Mutations in a minibinder against a Streptomyces DUF11 protein

The target is a DUF11 domain-containing protein from Streptomyces, or possibly one domain of it.

Target sequence: MRGDLQPRRGPHVYPSEGSDTADGTGGTGPGSGPDGGPQAGSRAVTVVLGEAGATRTLRTGDDPLTLTVTVLNTTGGDAEDATDNLSVAAEGGTLSGGDVNVSLLAEDGSWRPIGHTARLTTATLPAGESRTHRVRISLPEGFPASVTRLRVTAFSNAGEETIT

Starting binder: GPEAEIEIVSARELRRLERRFKGLRREFRAWLRRKGIRPAPKEVSLTAKRFLAENFSEIKRRIA

Backbone model:
């Protein structure tokens, strides 16, 4: 069954993340020694931005580009206060407020305007669960003609290693 | 009317930049000063991800 409509990731995700195999500094006992358990705090939740890797063209006056952001918690524990984010950034420049319209589908079914860099939610994401945000992006009439390329990224802080 | 190409960046690409963040701390602090951002300690990691996301092309070209 195609419960989670993730793009073609196949059955295994990013085998190149070897960080879970590090820092076992001397697990000696069978079972749950100090370093024998899962290192849930060293893994990030999985964030999937629909159409990742694609490039789309958007003109002023076009219908908005609708994207999904799915956050899946495979860390093995509850992701307390997971904070999901979306960022739209200009290549070679800085966007001002109002340069790009970004809206988030709210729980009441309305589209709520948000900033081009914004938190989508902060909420605990239980182990094994996922949530999906729907966002829309459009170019308003005053969109600066000097900006020809935008980038959309998504990320969440839950269960990830701290960046220091 | 004006148009733009919208690149939809994969989580894999963003994580590549995150792994290089140690070499970008000076740029991050300068960016924080320009934005007037003083993140709480528990928000520093998320704020660093925002920095990488907003400056993705510049950083990618620098480390290429």
């Amino acid at each position: 069954m195609r419960g989670d409509l993730q793009p073609r990731r196949g059955p295994h995700v990013y085998p190149s993340e070897g960080s879970d195999t590090a820092d076992g500094t001397g697990g000696t006992g069978p079972g749950s020694g100090p370093d024998g358990g899962p290192q849930a705090g060293s893994r990030a939740v999985t964030v999937v931005l629909g159409e990742a890797g694609a490039t789309r063209t958007l003109r002023t006056g076009d219908d908005p580009l609708t994207l999904t952001v799915t956050v899946l918690n495979t860390t093995g524990g509850d992701a307390e206060d997971a904070t999901d984010n979306l960022s739209v950034a200009a290549e070679g420049g800085t966007l001002s407020g109002g340069d790009v319209n970004v809206s988030l589908l709210a729980e009441d079914g309305s589209w709520r305007p948000i900033g081009h860099t914004a938190r989508l939610t902060t909420a605990t994401l239980p182990a094994g669960e996922s949530r999906t945000h729907r966002v829309r992006i459009s170019l308003p009439e005053g969109f600066p003609a000097s900006v020809t390329r935008l980038r959309v990224t998504a990320f969440s802080n839950a269960g990830e290693e701290t960046i220091t | 009317g004006p148009e733009a190409e919208i690149e939809i960046v994969s989580a894999r690409e963003l994580r590549r930049l995150e792994r290089r963040f140690k070499g970008l701390r000076r740029e991050f602090r300068a960016w924080l000063r320009r934005k007037g951002i003083r993140p709480a300690p528990k928000e520093v990691s998320l704020t660093a991800k925002r920095f990488l996301a907003e400056n993705f092309s510049e950083i990618k070209r620098r480390i290429a």

All structures and mutational effects described here come from computation, and none has been measured in an experiment.

The first candidate carries E5R and R19L, and its predicted affinity is about the same as that of the starting binder. Glu5, in the binder's strand, forms a salt bridge with the target's Arg149. Arginine gives this up but keeps the backbone hydrogen bonds to target Thr148 and Leu150, which suggests that the strand pairing matters more than this charge pair. Binder position 19, in the first helix, makes no lasting contact in either form. The starting binder remains the parent sequence, the best design so far and the basis for the next mutations.

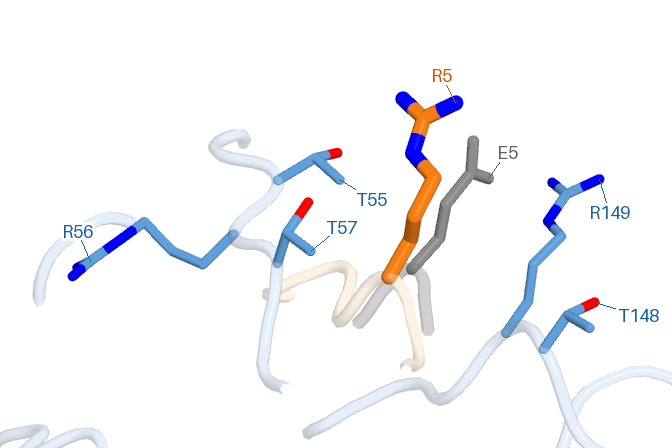
E5R near target Thr55, Thr148 and Arg149, with the old side chain in gray, the new one in orange and target residues in blue. In every panel, a dashed line is a polar contact in that particular model; some don't hold up in repeat predictions, and the text doesn't count them.

E3Q with V9Y is predicted to impair binding severely. These binder positions flank the strand: Glu3 pairs with the target's Arg59, while Val9 lies against Arg151 and Thr153 and bonds to the backbone of Val152. Glutamine removes a charge and tyrosine adds considerable bulk, but the candidate cannot be placed reliably on the target, so either could be responsible.

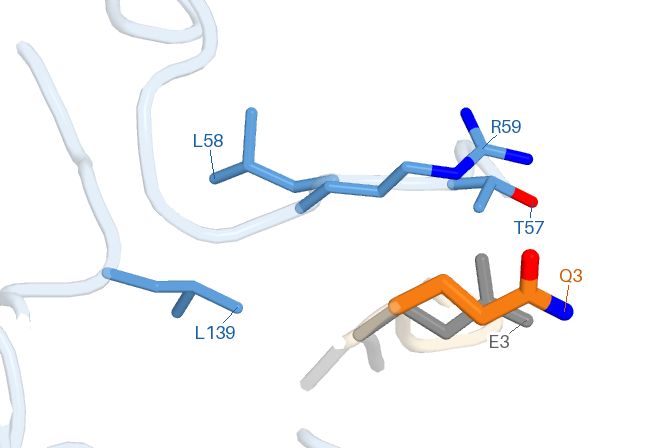
E3Q overlaid on the parent's pose, near target Thr57, Leu58 and Arg59.

With E5Y and R25Q, predicted affinity is far lower. Tyrosine replaces the binder's acid beside target Arg149, and glutamine replaces a first-helix arginine that bonds to the backbone of target Thr164. No dependable binding mode emerges. Since E5R lost the same salt bridge without a net penalty, that loss alone is an unlikely explanation.

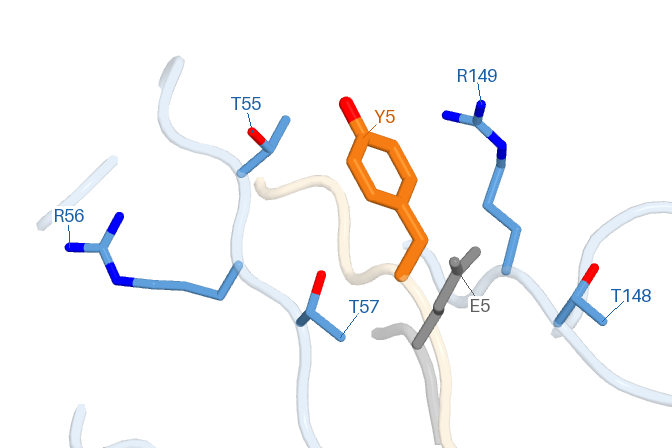
E5Y among target Thr55, Thr57, Thr148 and Arg149.

The candidate bearing E7Y and F56Q scores far below the parent sequence. Binder Glu7 makes a salt bridge with target Arg149, and both it and Phe56, in the second helix, rest against target Arg151. An acid and an aromatic ring are natural partners for arginines, and removing both may be costly, although the model is too uncertain to show new contacts.

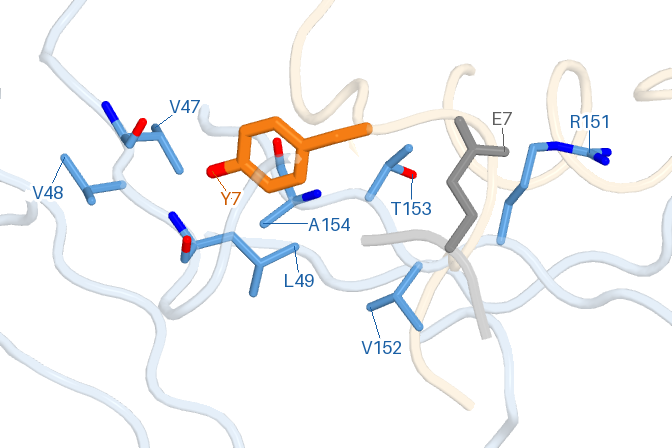
E7Y superimposed on the parent's pose, near target Arg151, Val152 and Thr153.

Combining E5F with F21E is expected to hurt greatly, and leaves the binder's placement unresolved. Binder Phe21 covers the target's Ile163 and Thr164, where a charged glutamate would be a poor substitute. An aromatic ring at binder position 5 may also be unsuitable, but here, as with E5Y, a second mutation clouds the interpretation.

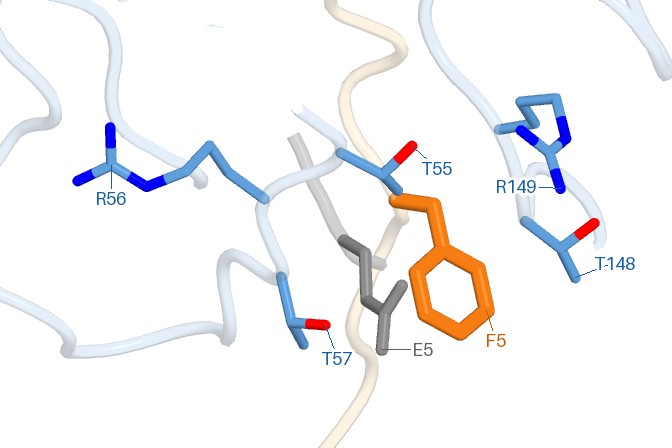
E5F beside target Thr55, Thr148 and Arg149.

For R12F with F56E, the modelled interaction gets much weaker, with no trustworthy arrangement of the two chains. Binder Arg12 has no persistent target contact, whereas Phe56 lies against target Arg151. Even an acid, which might pair with that arginine, does not maintain the complex here. The ring may be what matters, though its removal is not tested alone.

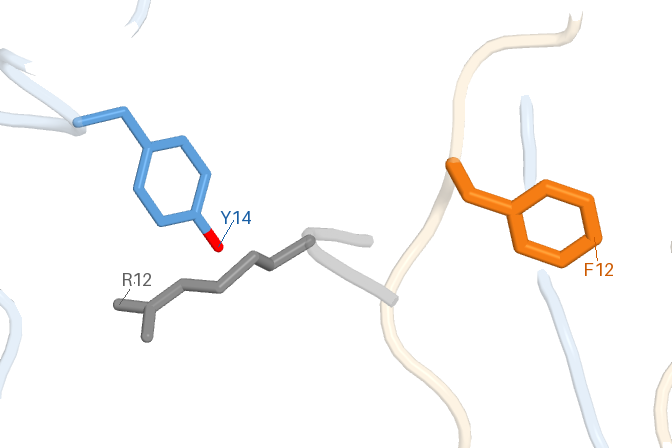
R12F mapped onto the parent's pose, with target Tyr14.

E18Y together with V44R is predicted to improve binding. In the binder's first helix, Glu18 touches target Ile163; tyrosine keeps that contact and extends to Glu160. In the second helix, Arg44 settles against Ile163, which valine only grazed, although binder Ser45 loses a hydrogen bond there. The larger side chains plausibly cover this end of the target better, and tyrosine removes a negative charge from an acidic neighborhood. This candidate becomes the parent sequence.

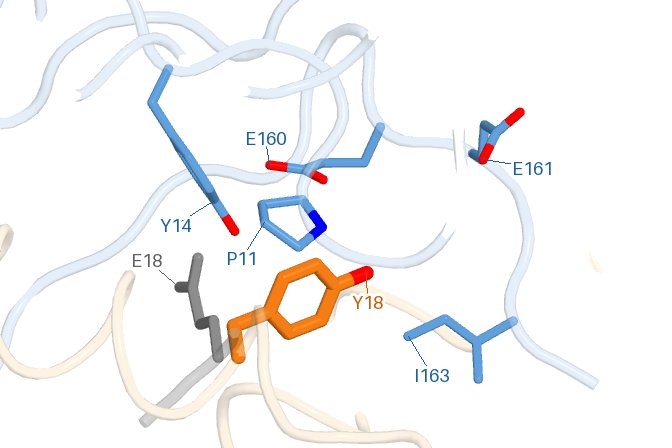
E18Y near target Glu160, Glu161 and Ile163.

L46I and R50Q, both in the second helix, leave predicted affinity essentially unchanged and are not kept. Isoleucine meets the same target residues as leucine: Asn85, Phe155 and Asn157. Glutamine stays against target Thr117 but loses the arginine's contact with Phe155. The nearly identical footprint fits the neutral result.

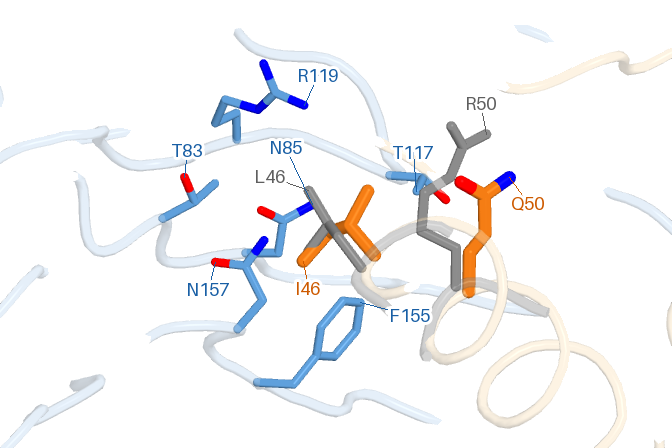
L46I and R50Q with target Asn85, Thr117, Phe155 and Asn157.

The candidate with K49F and S57D scores above the parent sequence. Binder Lys49 touches target Phe155 and forms a salt bridge with Glu160. Phenylalanine trades that bridge for a broad, uncharged patch of the target's sheet, comprising Asn85, Leu86, Ser87, Thr117, Thr153, Ala154 and Phe155. Binder Asp57 turns serine's hydrogen bond with target Arg151 into a salt bridge, despite coming close to the like-charged Glu91. The binder also repositions, so ring burial, charge pairing and the new fit may all contribute. Both mutations are carried forward.

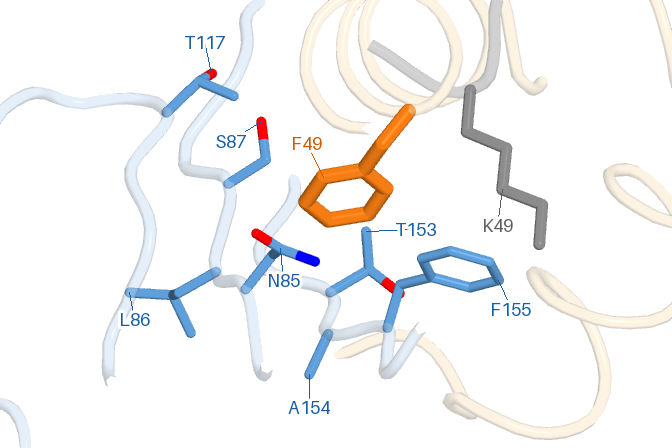
K49F amid target Asn85, Ser87, Thr117, Thr153 and Phe155.

Predicted affinity is lower with L24V and R50M. Binder position 24 makes no regular target contact before or after. Methionine at binder position 50 still touches target Thr117 but cannot make the hydrogen bond that arginine now donates to Thr94. The binder moves, and its Tyr18 leaves target Phe155. A polar residue may suit position 50, given the earlier tolerance of glutamine, but the smaller valine could also disturb the binder's own packing.

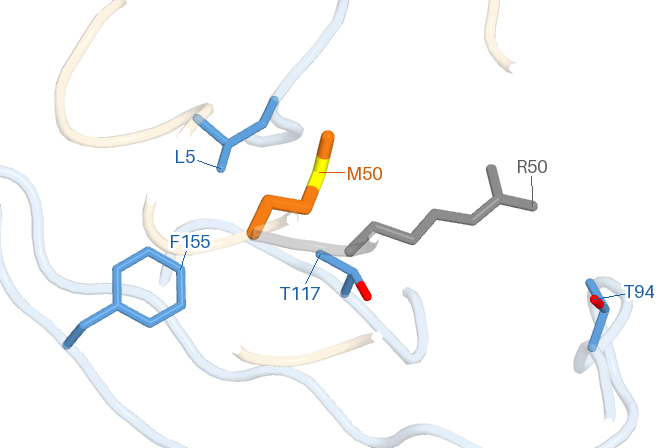
R50M with target Thr94, Thr117 and Phe155.

The set G1R, A4I, E5D and E43D is expected to help. Where glycine had no lasting contact, binder Arg1 bonds to the backbone of target Thr60 and pairs with Glu141. Ile4 retains alanine's contacts with target Phe143, Thr148 and Leu150 and reaches Leu139 and Arg149, apparently filling a largely nonpolar site more completely. Asp5 preserves the strand's hydrogen bonds and touches target Arg149. In the second helix, Asp43 forms a salt bridge with target Arg119, which glutamate only brushed. The credit cannot be divided, and all four enter the parent sequence.

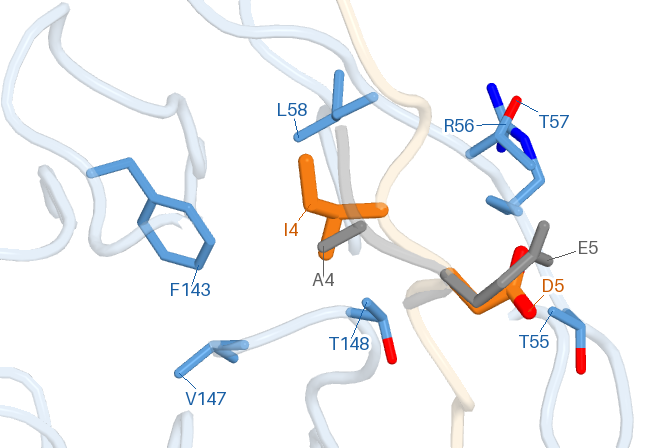
A4I and E5D near target Thr55, Leu58, Phe143 and Thr148.

The modelled interaction gets weaker with D5L, F21M, F28N and F49Q. Binder Leu5 keeps the aspartate's contacts, Met21 loses the ring's contact with target Ile163, and position 28 stays off the interface. Gln49 hydrogen bonds to target Thr153 but no longer reaches Leu86, Thr117 or Ala154. New polar bonds seem not to repay the lost aromatic packing, although F28N might also affect the binder's fold.

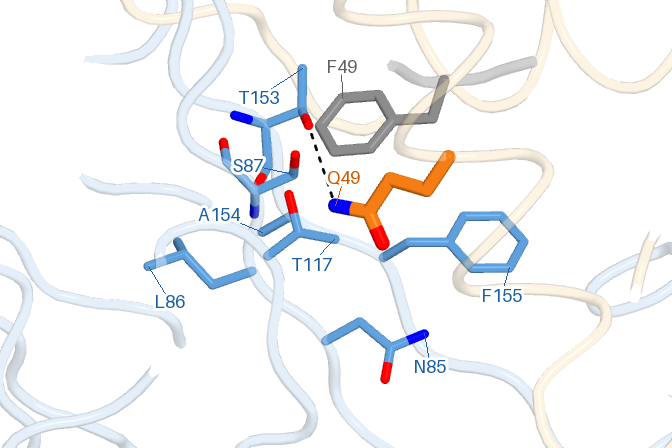
F49Q among target Asn85, Leu86, Thr117, Thr153 and Phe155.

I6N with R44Q scores far below the parent sequence and yields no credible complex. Binder Ile6 sits mid-strand against the target's Leu58, Leu65 and Leu150, while Arg44 now touches Thr164. Burying a polar amide among leucines is the likelier problem, though the two mutations are not separated.

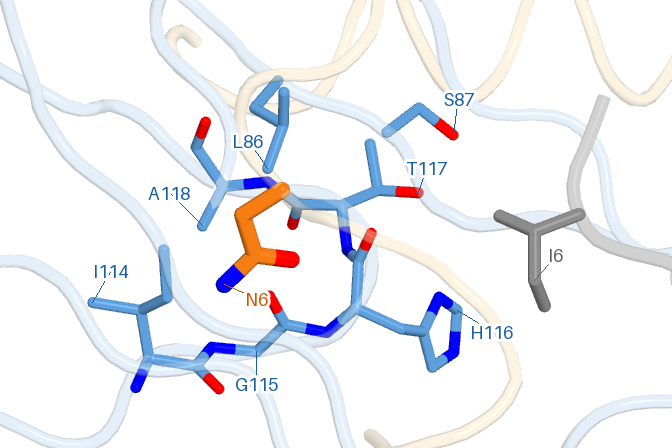
I6N in the variant laid onto the parent's pose, with target Leu86, Ser87, His116 and Thr117.

E7I and I8Y are predicted to impair binding sharply. Binder Ile7 keeps its backbone bonds to target Leu150 and Val152 but forfeits the salt bridge to Arg149. Binder Ile8 nestles among target Leu49, Glu51, Ala52 and Leu67 and bonds to the backbone of Gly53 and Ala54. Tyrosine still reaches both leucines but loses those bonds as the binder shifts, suggesting that the ring is too large to let the strands pair.

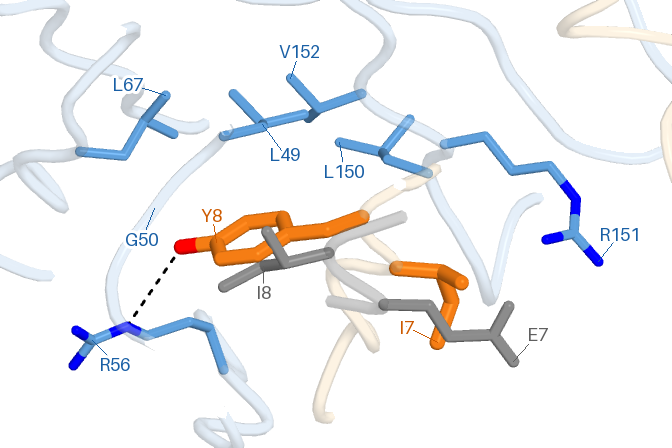
I8Y and E7I, with the parent laid onto the new pose, near target Leu49, Arg56, Leu67 and Val152.

Predicted affinity falls far with R19I and F28E. Binder Arg19, initially free of contacts, forms a salt bridge with target Glu160 in the current parent sequence. Isoleucine loses it, and binder Leu14 and Tyr18 also lose contacts as the chain moves. Position 28 does not engage the target in either form, so any harm from glutamate is probably indirect, perhaps through the binder's fold.

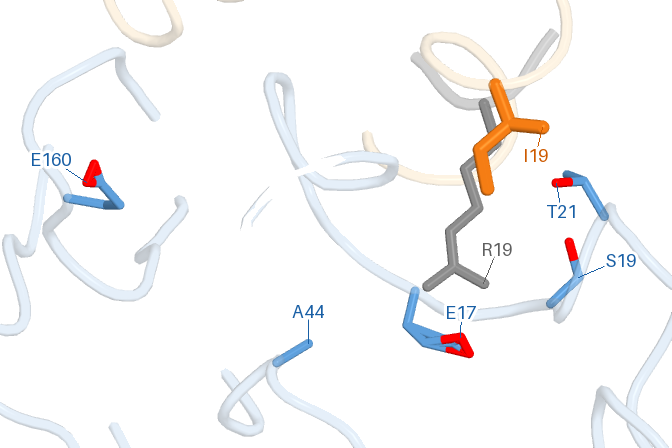
R19I near target Glu17, Ser19 and Glu160.

Y18L paired with D43R is expected to hurt considerably. Binder Tyr18 spans target Phe155, Glu160 and Ile163 and hydrogen bonds to the backbone of Glu161; the shorter leucine holds none of these. Arginine at binder position 43 replaces the acidic partner of target Arg119 with a like charge, and that contact vanishes too. Each helix thus appears to lose an anchor.

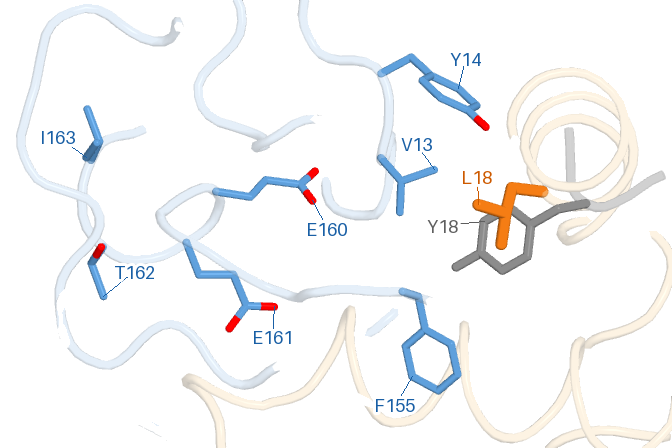
Y18L with target Phe155, Glu160, Glu161 and Ile163.

With A11V, R15I, D43W and D57K, the modelled interaction is much weaker. Binder position 11 exchanges target Val47 for Phe155 as the complex rearranges. Ile15 loses arginine's salt bridge with target Glu160, and Trp43 only skims Arg119. Lys57 gives up aspartate's bridges to target Arg149 and Arg151 and hardly engages Glu91. The combined loss of complementary charges is a plausible cause.

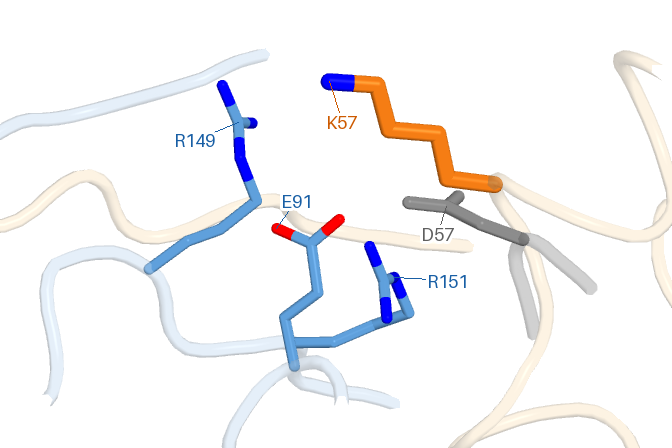
D57K beside target Glu91, Arg149 and Arg151.

The best design overall carries G1R, A4I, E5D, E18Y, E43D, V44R, K49F and S57D, and its predicted affinity is far higher than that of the starting binder.

Final binder: RPEIDIEIVSARELRRLYRRFKGLRREFRAWLRRKGIRPAPKDRSLTAFRFLAENFDEIKRRIA

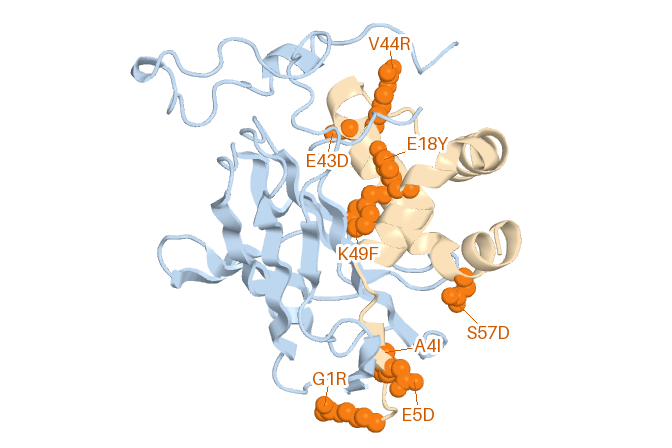
The final complex, with the target in pale blue, the binder in pale orange and side chains that differ from the start as orange spheres.

The predictions favor a binder whose strand, at positions 4 to 8, pairs with target backbone on both sides and presents aliphatic side chains at 4, 6 and 8, all isoleucine in the best design. On the helices they favor aromatic rings: Phe49 on the patch around target Thr153 and Phe155, Tyr18 and Phe21 by Ile163, and Phe56 against Arg151. Around these contacts, the binder's acids at 3, 7, 43 and 57 meet the target's Arg59, Arg149, Arg119 and Arg151, while its arginines at 1, 15 and 19 meet Glu141 and Glu160. Binder positions 5 and 46 allow some variation.

The predictions argue against a polar residue at binder position 6, bulky rings at 5, 8 or 9, removal of the helical aromatics, including the non-contacting Phe28, and reversal of the charges at 43 and 57. Because every candidate combines mutations, these preferences are inferences from groups of changes.